# Variants of a nanobody against a Nectriaceae DUF7053 protein

The starting design was a 123-residue nanobody (VHH), modelled against a DUF7053 domain-containing protein from Nectriaceae, where it lay across a helix and the neighbouring strands.

Target sequence: MRSQYRFFISIPIPNTLPPEIVLNFIQTYTPTLQSNPVIADFTEKPTDINGITSDPFFGPPDNTLRTFEIHEVITLAPGLRKETRWPTVFQCTPHGIRSRANATAGIVVWAEWVVRPRQDSSSAGSPIEAGNTPSTERTLGEEWELYEEVTIEANRLVMPFVSRTSNDVHREICHKVLAEAMKGYVN

Starting design: EVQLVESGGGLVKPGGSLRLSCAASGFTFSNYAMAWFRQAPGKEREFVSAIFDDGSTDYADSVKGRFTISRDNAKNSLYLQMNSLRAEDTAVYYCAAVAPLSPSGFSIDLPVWGQGTLVTVSS

Backbone model:
């Protein structure tokens, strides 16, 4: 009855934005929520440690675990709105964060965000002279990326609707997170 | 208050055609994604096709090129034109309505279902 949909987002980090600035920014957690335009509000709540220890997605419970209650508003018709509230739990990792949202209709979203060297950058310095012809374009380009891997689990009957927009929405959120990190850095 | 009523099912030979209809009421039809699902005896209900508020469509691989979904927002009606029918298309077909999705993809209501209409493709 339930199915999974997985995808990933890879966004180059501009060379003018140090990757440690991006890492520190996402490890505050709330930028990922603030960059989501449909979230009306969120409030921090106590973390249910038992719910975390039962989920192998998370590492051992630590002091970086934080839980937020998300308030989302959906317009069903002119003058008719539905408000929903659901929890999201975050945990830091060495190079990013991981999160789980228990959204409406039994939808579960696991996300891992990673600030990392671009996947093929390990060969970036190997050409004749490091960074010459094709490597010069890559050297002028970005060396680091913001990477998000998303797994959505939901009832098979709702998955066709959930999966339709999720990739584009998460890509948009990642772009906005980088834009906000840059804005804070240059200021 | 949301109501969906399917019609147009029946008995048809392989290679034949049927057109299903779904009359909707109780919501702003043009704002909803509309879909067809089907359930064969002893099997789980499965996705057939969807048409979204912007007019875009999606189809299960098993029906692409044979089935066409459409909607008439002025009549609050959803349609499924089924061509080149096969024995494996035999099922109860359900109309489904899904409220506007959150752009985040995190929030969705369960579909509202019609009563179903039986399509039998006999070889």
């Amino acid at each position: 009855m339930r199915s999974q949909y997985r995808f990933f987002i890879s966004i180059p980090i501009p060379n003018t934005l140090p990757p440690e600035i991006v890492l520190n920014f996402i490890q505050t957690y709330t930028p990922t929520l603030q960059s989501n335009p449909v979230i009306a509000d969120f409030t921090e709540k106590p973390t249910d440690i038992n719910g975390i220890t039962s989920d192998p997605f998370f590492g051992p419970p630590d002091n970086t675990l934080r839980t937020f209650e998300i308030h989302e508003v959906i317009t069903l018709a002119p003058g008719l709105r539905k408000e929903t509230r659901w929890p999201t739990v975050f945990q830091c990792t060495p190079h990013g964060i991981r999160s789980r949202a228990n959204a409406t209709a039994g939808i579960v979203v696991w996300a891992e965000w990673v600030v990392r060297p671009r996947q093929d950058s390990s060969s970036a310095g190997s050409p004749i002279e490091a960074g010459n012809t094709p490597s010069t374009e890559r050297t002028l380009g970005e060396e680091w990326e913001l990477y998000e891997e998303v797994t959505i689990e939901a009832n098979r009957l709702v998955m066709p609707f959930v999966s339709r927009t999720s990739n584009d929405v998460h890509r948009e959120i990642c772009h906005k997170v980088l834009a906000e990190a840059m804005k804070g850095y240059v200021n | 208050e949301v109501q969906l009523v399917e019609s147009g099912g029946g008995l048809v030979k392989p290679g034949g055609s049927l057109r299903l209809s779904c009359a909707a009421s109780g919501f702003t039809f043009s704002n909803y994604a509309m879909a067809w699902f089907r359930q064969a005896p002893g099997k789980e209900r499965e996705f057939v096709s969807a048409i979204f508020d912007d007019g875009s469509t999606d189809y299960a691989d098993s029906v692409k090129g044979r089935f066409t979904i459409s909607r008439d927002n002025a009549k609050n009606s959803l349609y499924l034109q089924m061509n080149s029918l096969r024995a494996e298309d035999t099922a109860v077909y359900y109309c489904a309505a899904v409220a506007p999705l959150s752009p985040s993809g995190f929030s969705i209501d369960l579909p509202v279902w019609g009563q179903g209409t039986l399509v039998t493709v006999s070889s």

Residues are numbered sequentially along each chain, not by an antibody scheme. Nothing was measured in the lab: every structure was computed, and every effect was judged from the predicted interface.

The target's helical Phe161 sat among binder residues Ala33, Ala35, Phe37, Phe52, Val98, Leu101 and Ile108. The binder's framework covered target Leu157 and Pro160, while CDR2 made polar contacts with target Arg164. CDR3 reached over to the strands, meeting target Leu76 and Trp86, hydrogen bonding to Glu72, Thr84 and Thr104, and forming a salt bridge with Lys82.

Each step made one mutation in the binder and was compared with the baseline, meaning the best design up to that point.

## 1. Phe52→Glu in CDR2

The predicted verdict on Phe52→Glu was destabilizing for binding. The phenylalanine had rested against target Phe161 and Arg164, whereas the glutamate variant could not be placed reliably on the target. An acid might in principle pair with the arginine, but that apparently could not replace an aromatic surface. Phe52 stayed.

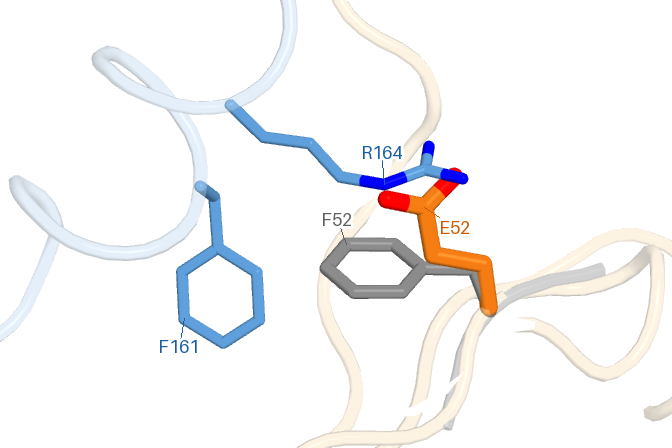
Phe52→Glu laid onto the earlier design's pose, with the old side chain in gray, the new one in orange, and target Phe161 and Arg164 in blue. Each close-up shows one of several predicted models, with close polar atoms joined by dashes; a bond that most other predictions lack is treated as absent in the text.

## 2. Leu110→Ile in CDR3

For the Leu110→Ile variant, the computed affinity declined. Leu110 had only grazed target Ala105 and Val158, yet its isomer left the binding mode uncertain. Such light contacts do not explain the loss, although branching closer to the backbone may have disturbed the loop. The mutation was dropped.

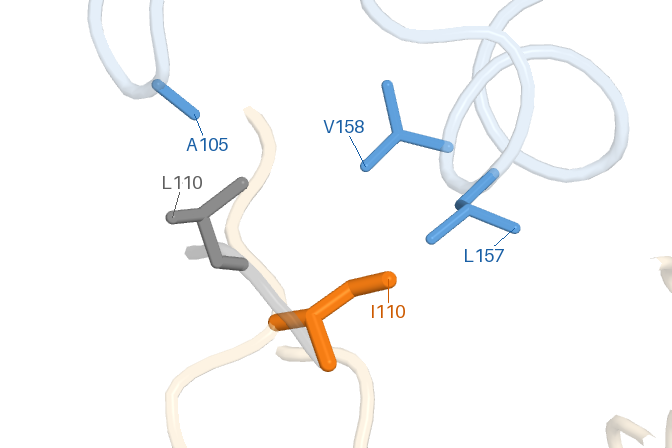
Leu110→Ile beside target Ala105, Leu157 and Val158.

## 3. Ala50→Ser in CDR2

Following Ala50→Ser, the binder was expected to hold the target about as tightly as the baseline. Alanine had been just within reach of target Phe161, and serine made no consistent contact. The position seemed to tolerate a small hydroxyl group without gaining anything from it. The starting design remained the baseline.

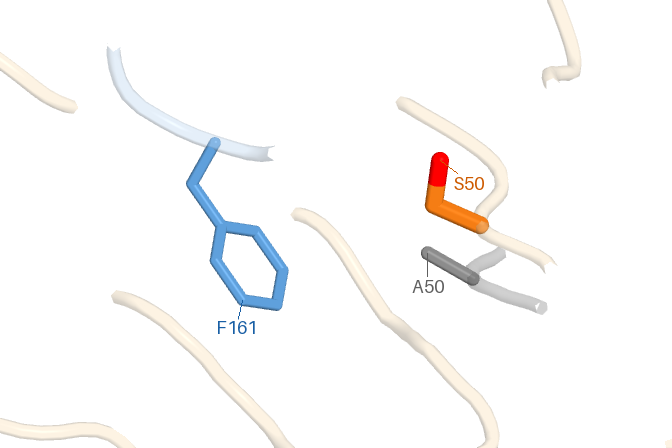
Ala50→Ser near target Phe161.

## 4. Pro103→Lys in CDR3

As for Pro103→Lys, the binder ended up with better predicted binding. Lysine kept the contact that proline had made with Val38, in a target loop, and added a backbone hydrogen bond to Thr165 on the target helix. The binder's neighbouring Ser102 also came against Val38.

Proline has no backbone NH and restricts the chain, so replacing it may have let this part of the loop settle against the helix. Lys103 was carried forward in the new baseline.

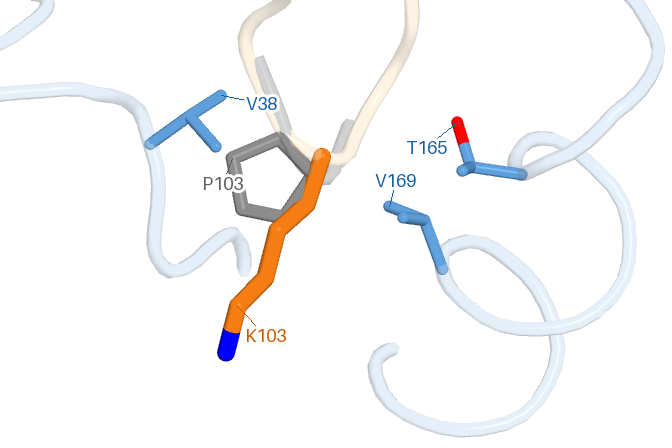
Pro103→Lys with target Val38, Thr165 and Val169.

## 5. Pro111→Ala in CDR3

With Pro111→Ala on the binder, modelled affinity decreased relative to the baseline. Proline had only brushed target Leu157, Val158 and Phe161, but the alanine variant had no dependable placement. Given so little direct contact, the ring probably mattered for shaping the end of CDR3. Pro111 was retained.

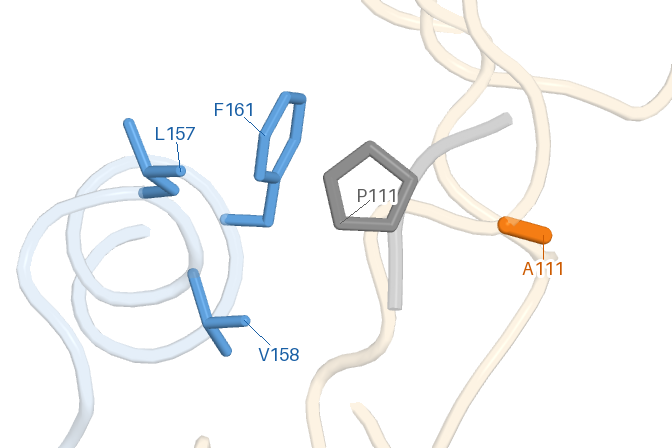
Pro111→Ala laid onto the earlier design's pose, near target Leu157, Val158 and Phe161.

## 6. Phe106→Leu in CDR3

The change Phe106→Leu was computed to be stabilizing for binding. Phenylalanine had lain against Trp86 and Val109 on the target's strands, with a backbone hydrogen bond to target Thr104. Leucine preserved all of this, reached target Ala103, and added a hydrogen bond between its own backbone and that of Thr104.

The smaller side chain plausibly fitted this hydrophobic site more easily and let the two main chains draw together. Leu106 joined Lys103 in the baseline.

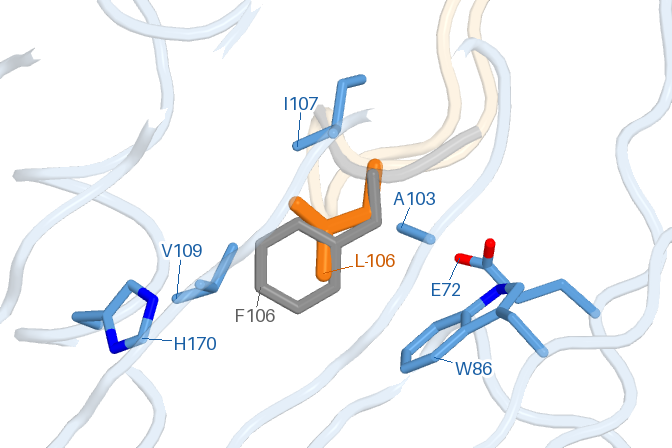
Phe106→Leu among target Glu72, Trp86, Ala103, Ile107, Val109 and His170.

## 7. Pro100→Arg in CDR3

For the Pro100→Arg variant, predicted affinity declined sharply. Proline had sat against target Leu76, and with arginine no convincing complex emerged. A compact, rigid residue facing a nonpolar partner had become long, flexible and charged, which may have cost both the local fit and the loop's shape. The baseline was unchanged.

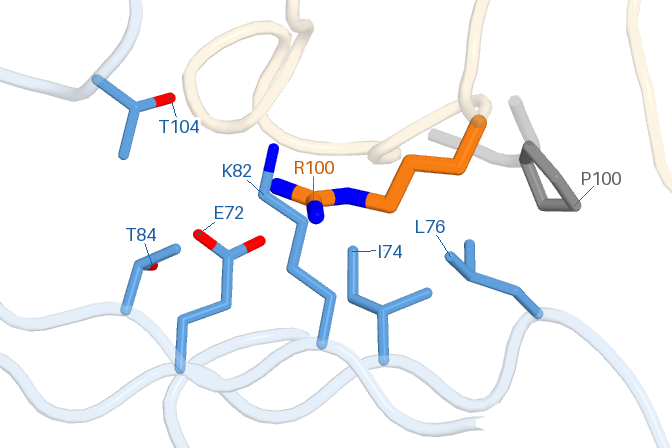
Pro100→Arg with target Glu72, Ile74, Leu76, Lys82, Thr84 and Thr104.

## 8. Ser102→Lys in CDR3

Following Ser102→Lys, the binder was expected to bind far less tightly. Serine had hydrogen bonded to target Glu72 while nestling against that residue and Ile74. The lysine variant's position on the target was unresolved. Although lysine complements glutamate in charge, it probably could not reproduce the close geometry of a short hydroxyl side chain. Ser102 stayed.

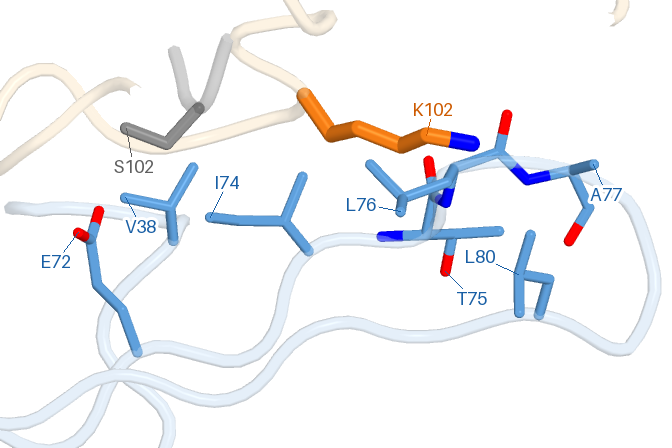
Ser102→Lys laid onto the earlier design's pose, with target residues including Val38, Glu72, Ile74 and Leu76.

## 9. Pro111→Met in CDR3

As for Pro111→Met, the binder ended up binding far worse in the prediction. Proline's contacts in this baseline were faint ones with target Leu157 and Val158, and the methionine variant did not dock with any certainty. Methionine offered more hydrophobic surface than alanine, but neither constrains the backbone, which again suggested a structural role for proline. The mutation was discarded.

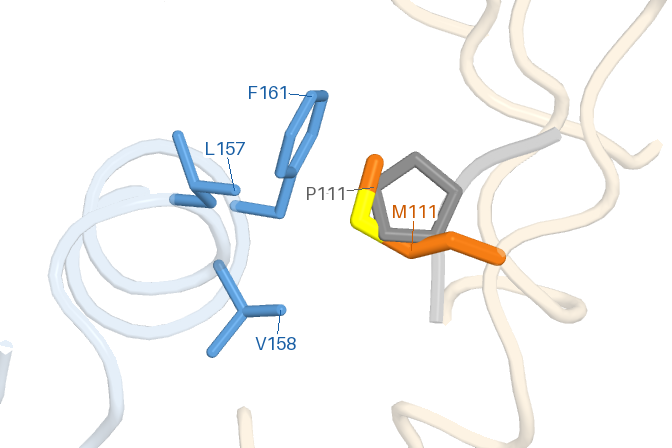
Pro111→Met beside target Leu157, Val158 and Phe161.

## 10. Pro100→Ala in CDR3

With Pro100→Ala on the binder, computed affinity fell far below the baseline. The proline's contact with target Leu76 gave way to a complex too uncertain to interpret. Alanine is small and neutral, so bulk and charge could not account for both losses at this position. The likelier common cause was removal of the proline ring, and Pro100 was kept.

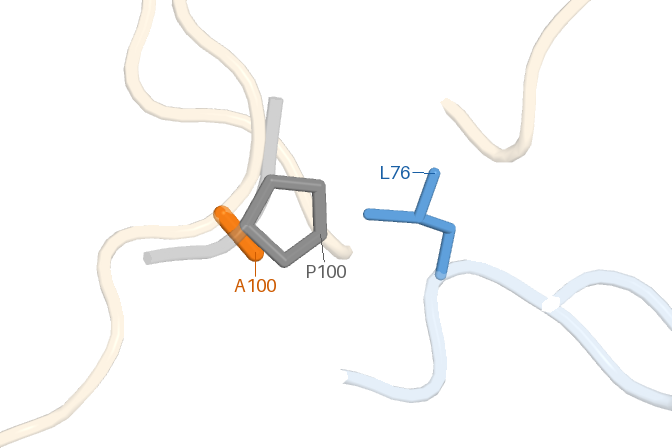
Pro100→Ala next to target Leu76.

## 11. Val98→Tyr in CDR3

The predicted verdict on Val98→Tyr was strongly destabilizing for binding. Valine had touched target Phe161. Tyrosine still did, and it also reached target Leu157 and Val158, with a hydrogen bond to the Leu157 backbone. The binder's Ala50 gained contact with Phe161 as well.

However, binder Ala35 and Phe37 lost their hold on Phe161, and binder Asn31 lost a hydrogen bond to the backbone of target Leu76. The large ring seemed to make its own contacts by displacing those of other residues. Val98 remained.

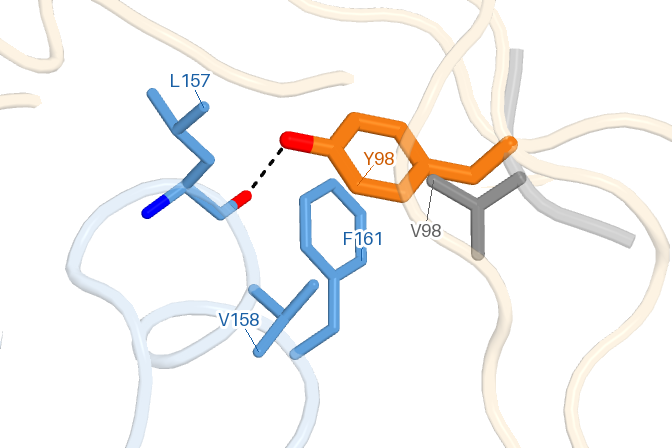
Val98→Tyr with target Leu157, Val158 and Phe161.

## 12. Ile108→Trp in CDR3

For the Ile108→Trp variant, modelled affinity dropped steeply. Isoleucine had linked two parts of the target, its side chain meeting Val158, Phe161 and Val162 on the helix while a backbone hydrogen bond tied it to Thr104 on a strand. Tryptophan kept Phe161 and Val162 and reached target Ile107, but gave up Val158 and the hydrogen bond.

Elsewhere, binder Asp54 lost its salt bridge to target Arg164, and binder Leu101 and Ser102 parted from target Phe161 and Ile74, respectively. A new backbone hydrogen bond from binder Thr57 to Arg164 and a contact between binder Leu110 and target Asn155 did not compensate. Such scattered changes suggested that the indole had shifted the whole interface. It was not kept.

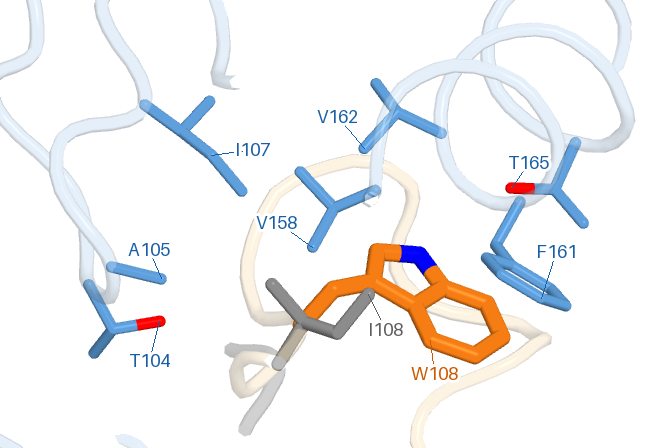
Ile108→Trp among target residues including Thr104, Ile107, Val158, Phe161 and Val162.

## 13. Ser102→Gly in CDR3

Following Ser102→Gly, the binder was predicted to hold the target much less tightly. Glycine removed the hydroxyl available to target Glu72 and the side chain beside Ile74, and no trustworthy binding mode was found. It may also have loosened the loop. Together with the lysine result, this pointed to a need for both small size and hydrogen bonding. The baseline kept serine.

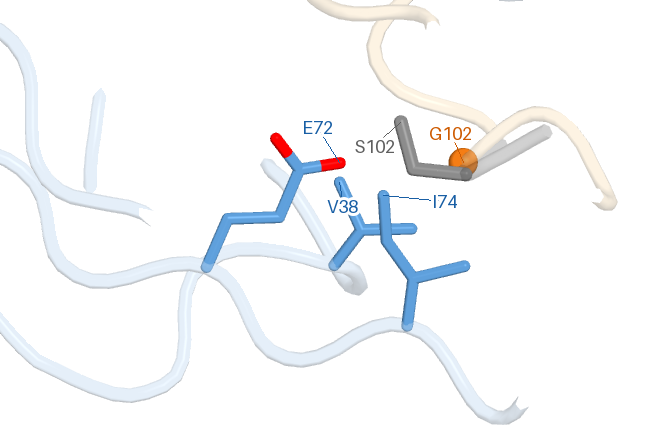
Ser102→Gly near target Val38, Glu72 and Ile74.

## 14. Ile108→Leu in CDR3

As for Ile108→Leu, the binder came out with far worse computed binding. Leucine retained the backbone hydrogen bond to target Thr104 and the contacts with Val158 and Val162, but exchanged target Phe161 for Ile107.

That modest change does not readily explain so large a loss, and tryptophan had fared badly even while touching Phe161. The site appeared to depend on isoleucine's particular β-branched shape. Ile108 stayed.

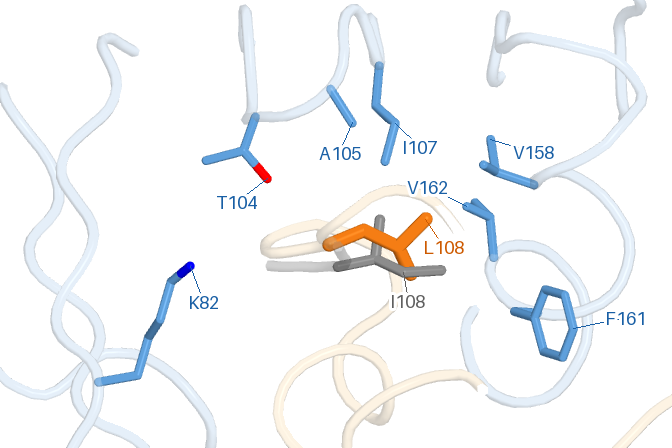
Ile108→Leu with target residues including Thr104, Ile107, Val158, Phe161 and Val162.

## 15. Phe52→Tyr in CDR2

With Phe52→Tyr on the binder, predicted affinity increased greatly relative to the baseline. Tyrosine lay against target Phe161 and Arg164, just as phenylalanine had. Binder Ser107 gained close contact with target Thr84, while binder Ala33 and Leu101 lost Phe161 and Ser102 lost target Ile74.

These contacts leave the size of the gain unexplained. Unlike glutamate, tyrosine preserved the aromatic ring, and its hydroxyl may have suited the polar surroundings of the arginine, although no new hydrogen bond was seen. Tyr52 entered the baseline.

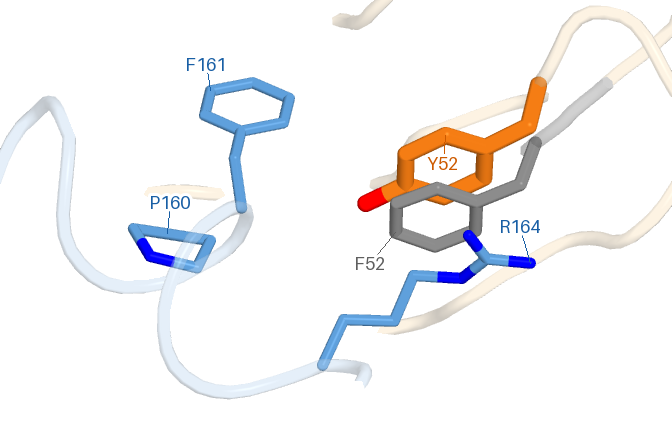
Phe52→Tyr beside target Pro160, Phe161 and Arg164.

## 16. Pro111→Asp in CDR3

The change Pro111→Asp was modelled as severely destabilizing for binding. Proline had skimmed target Leu157, Val158 and Phe161, whereas aspartate made no lasting contact. Binder Lys103 lost the salt bridge it had with target Glu172 in this baseline, and Ser107 lost its snug fit against target Thr84.

Binder Ala50, Ser104 and Ile108 gained contacts with target Phe161, Val38 and Val162, respectively, without offsetting the loss. Changes along CDR3 were consistent with proline organizing the loop, and a charge beside a nonpolar patch probably added to the cost. The mutation was rejected.

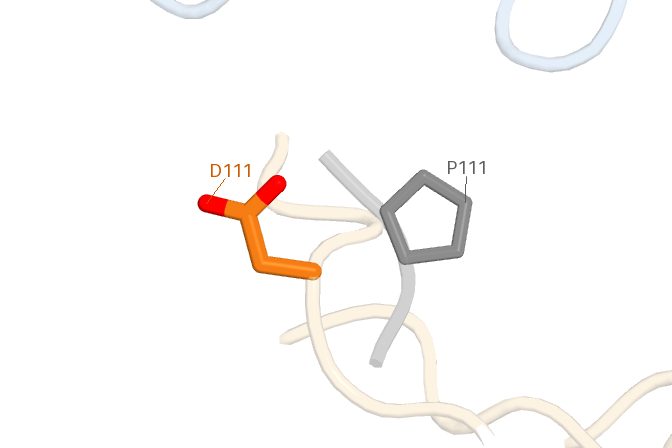
Pro111→Asp with the old binder laid onto the new pose and no target residue close enough to be drawn.

## 17. Asp109→Thr in CDR3

For the Asp109→Thr variant, expected affinity declined sharply. Aspartate had formed a salt bridge with target Lys82, which neutral threonine could only lean against. Also lost were the salt bridge from binder Lys103 to target Glu172, the main-chain hydrogen bond between binder Leu106 and target Thr104, and the close fit of binder Ser107 against target Thr84. The charge pair may therefore have helped hold much of the loop in register. Asp109 was retained.

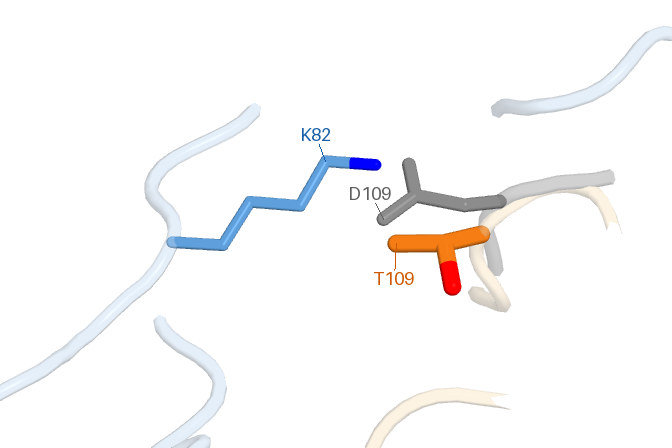
Asp109→Thr next to target Lys82.

## The final design

The best design was the baseline set in step 15, carrying Phe52→Tyr, Pro103→Lys and Phe106→Leu. Its predicted binding was far better than that of the starting design, and its interface was modelled with confidence.

Final design: EVQLVESGGGLVKPGGSLRLSCAASGFTFSNYAMAWFRQAPGKEREFVSAIYDDGSTDYADSVKGRFTISRDNAKNSLYLQMNSLRAEDTAVYYCAAVAPLSKSGLSIDLPVWGQGTLVTVSS

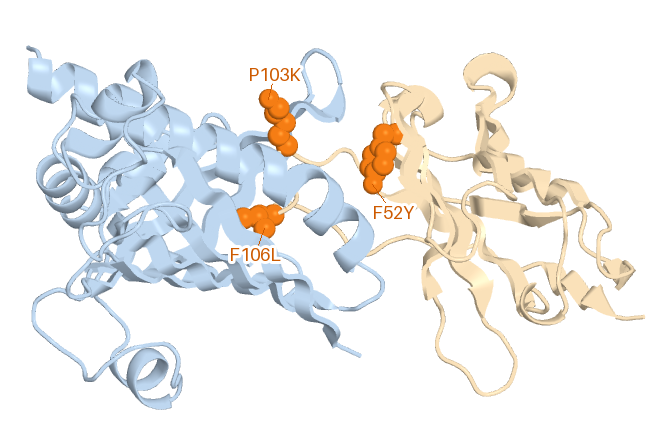
The whole final complex, with the target in pale blue, the binder in pale orange, and the side chains that differ from the start as orange spheres.

## What this target wanted from a binder

On the target helix, the predictions favored a close hydrophobic fit around Phe161, supplied by binder Ala35, Phe37, Tyr52, Val98 and Ile108, with the framework covering nearby target Leu157 and Pro160. Binder position 52 did best with an aromatic ring, especially tyrosine, position 98 with compact valine, and position 108 with isoleucine. Binder Ser56 and Asp58 gave target Arg164 polar partners, though neither was varied.

Along the strands, the predictions favored leucine at binder position 106, where it met target Trp86 and paired its backbone with Thr104. They also favored a small hydroxyl at binder position 102 for target Glu72, and an acid at 109 for target Lys82. Lysine was preferred to proline at binder position 103 and, in the final complex, engaged target Thr165, Val169 and Glu172. Prolines were favored at binder positions 100 and 111, probably for the shape they gave CDR3.

The predictions argued against replacing those two prolines, putting large aromatics at 98 or 108, placing an acid at 52, or removing the polar partners of target Glu72 and Lys82. Even exchanges between leucine and isoleucine at binder positions 108 and 110 were disfavored, suggesting that hydrophobic character was not enough without the matching shape.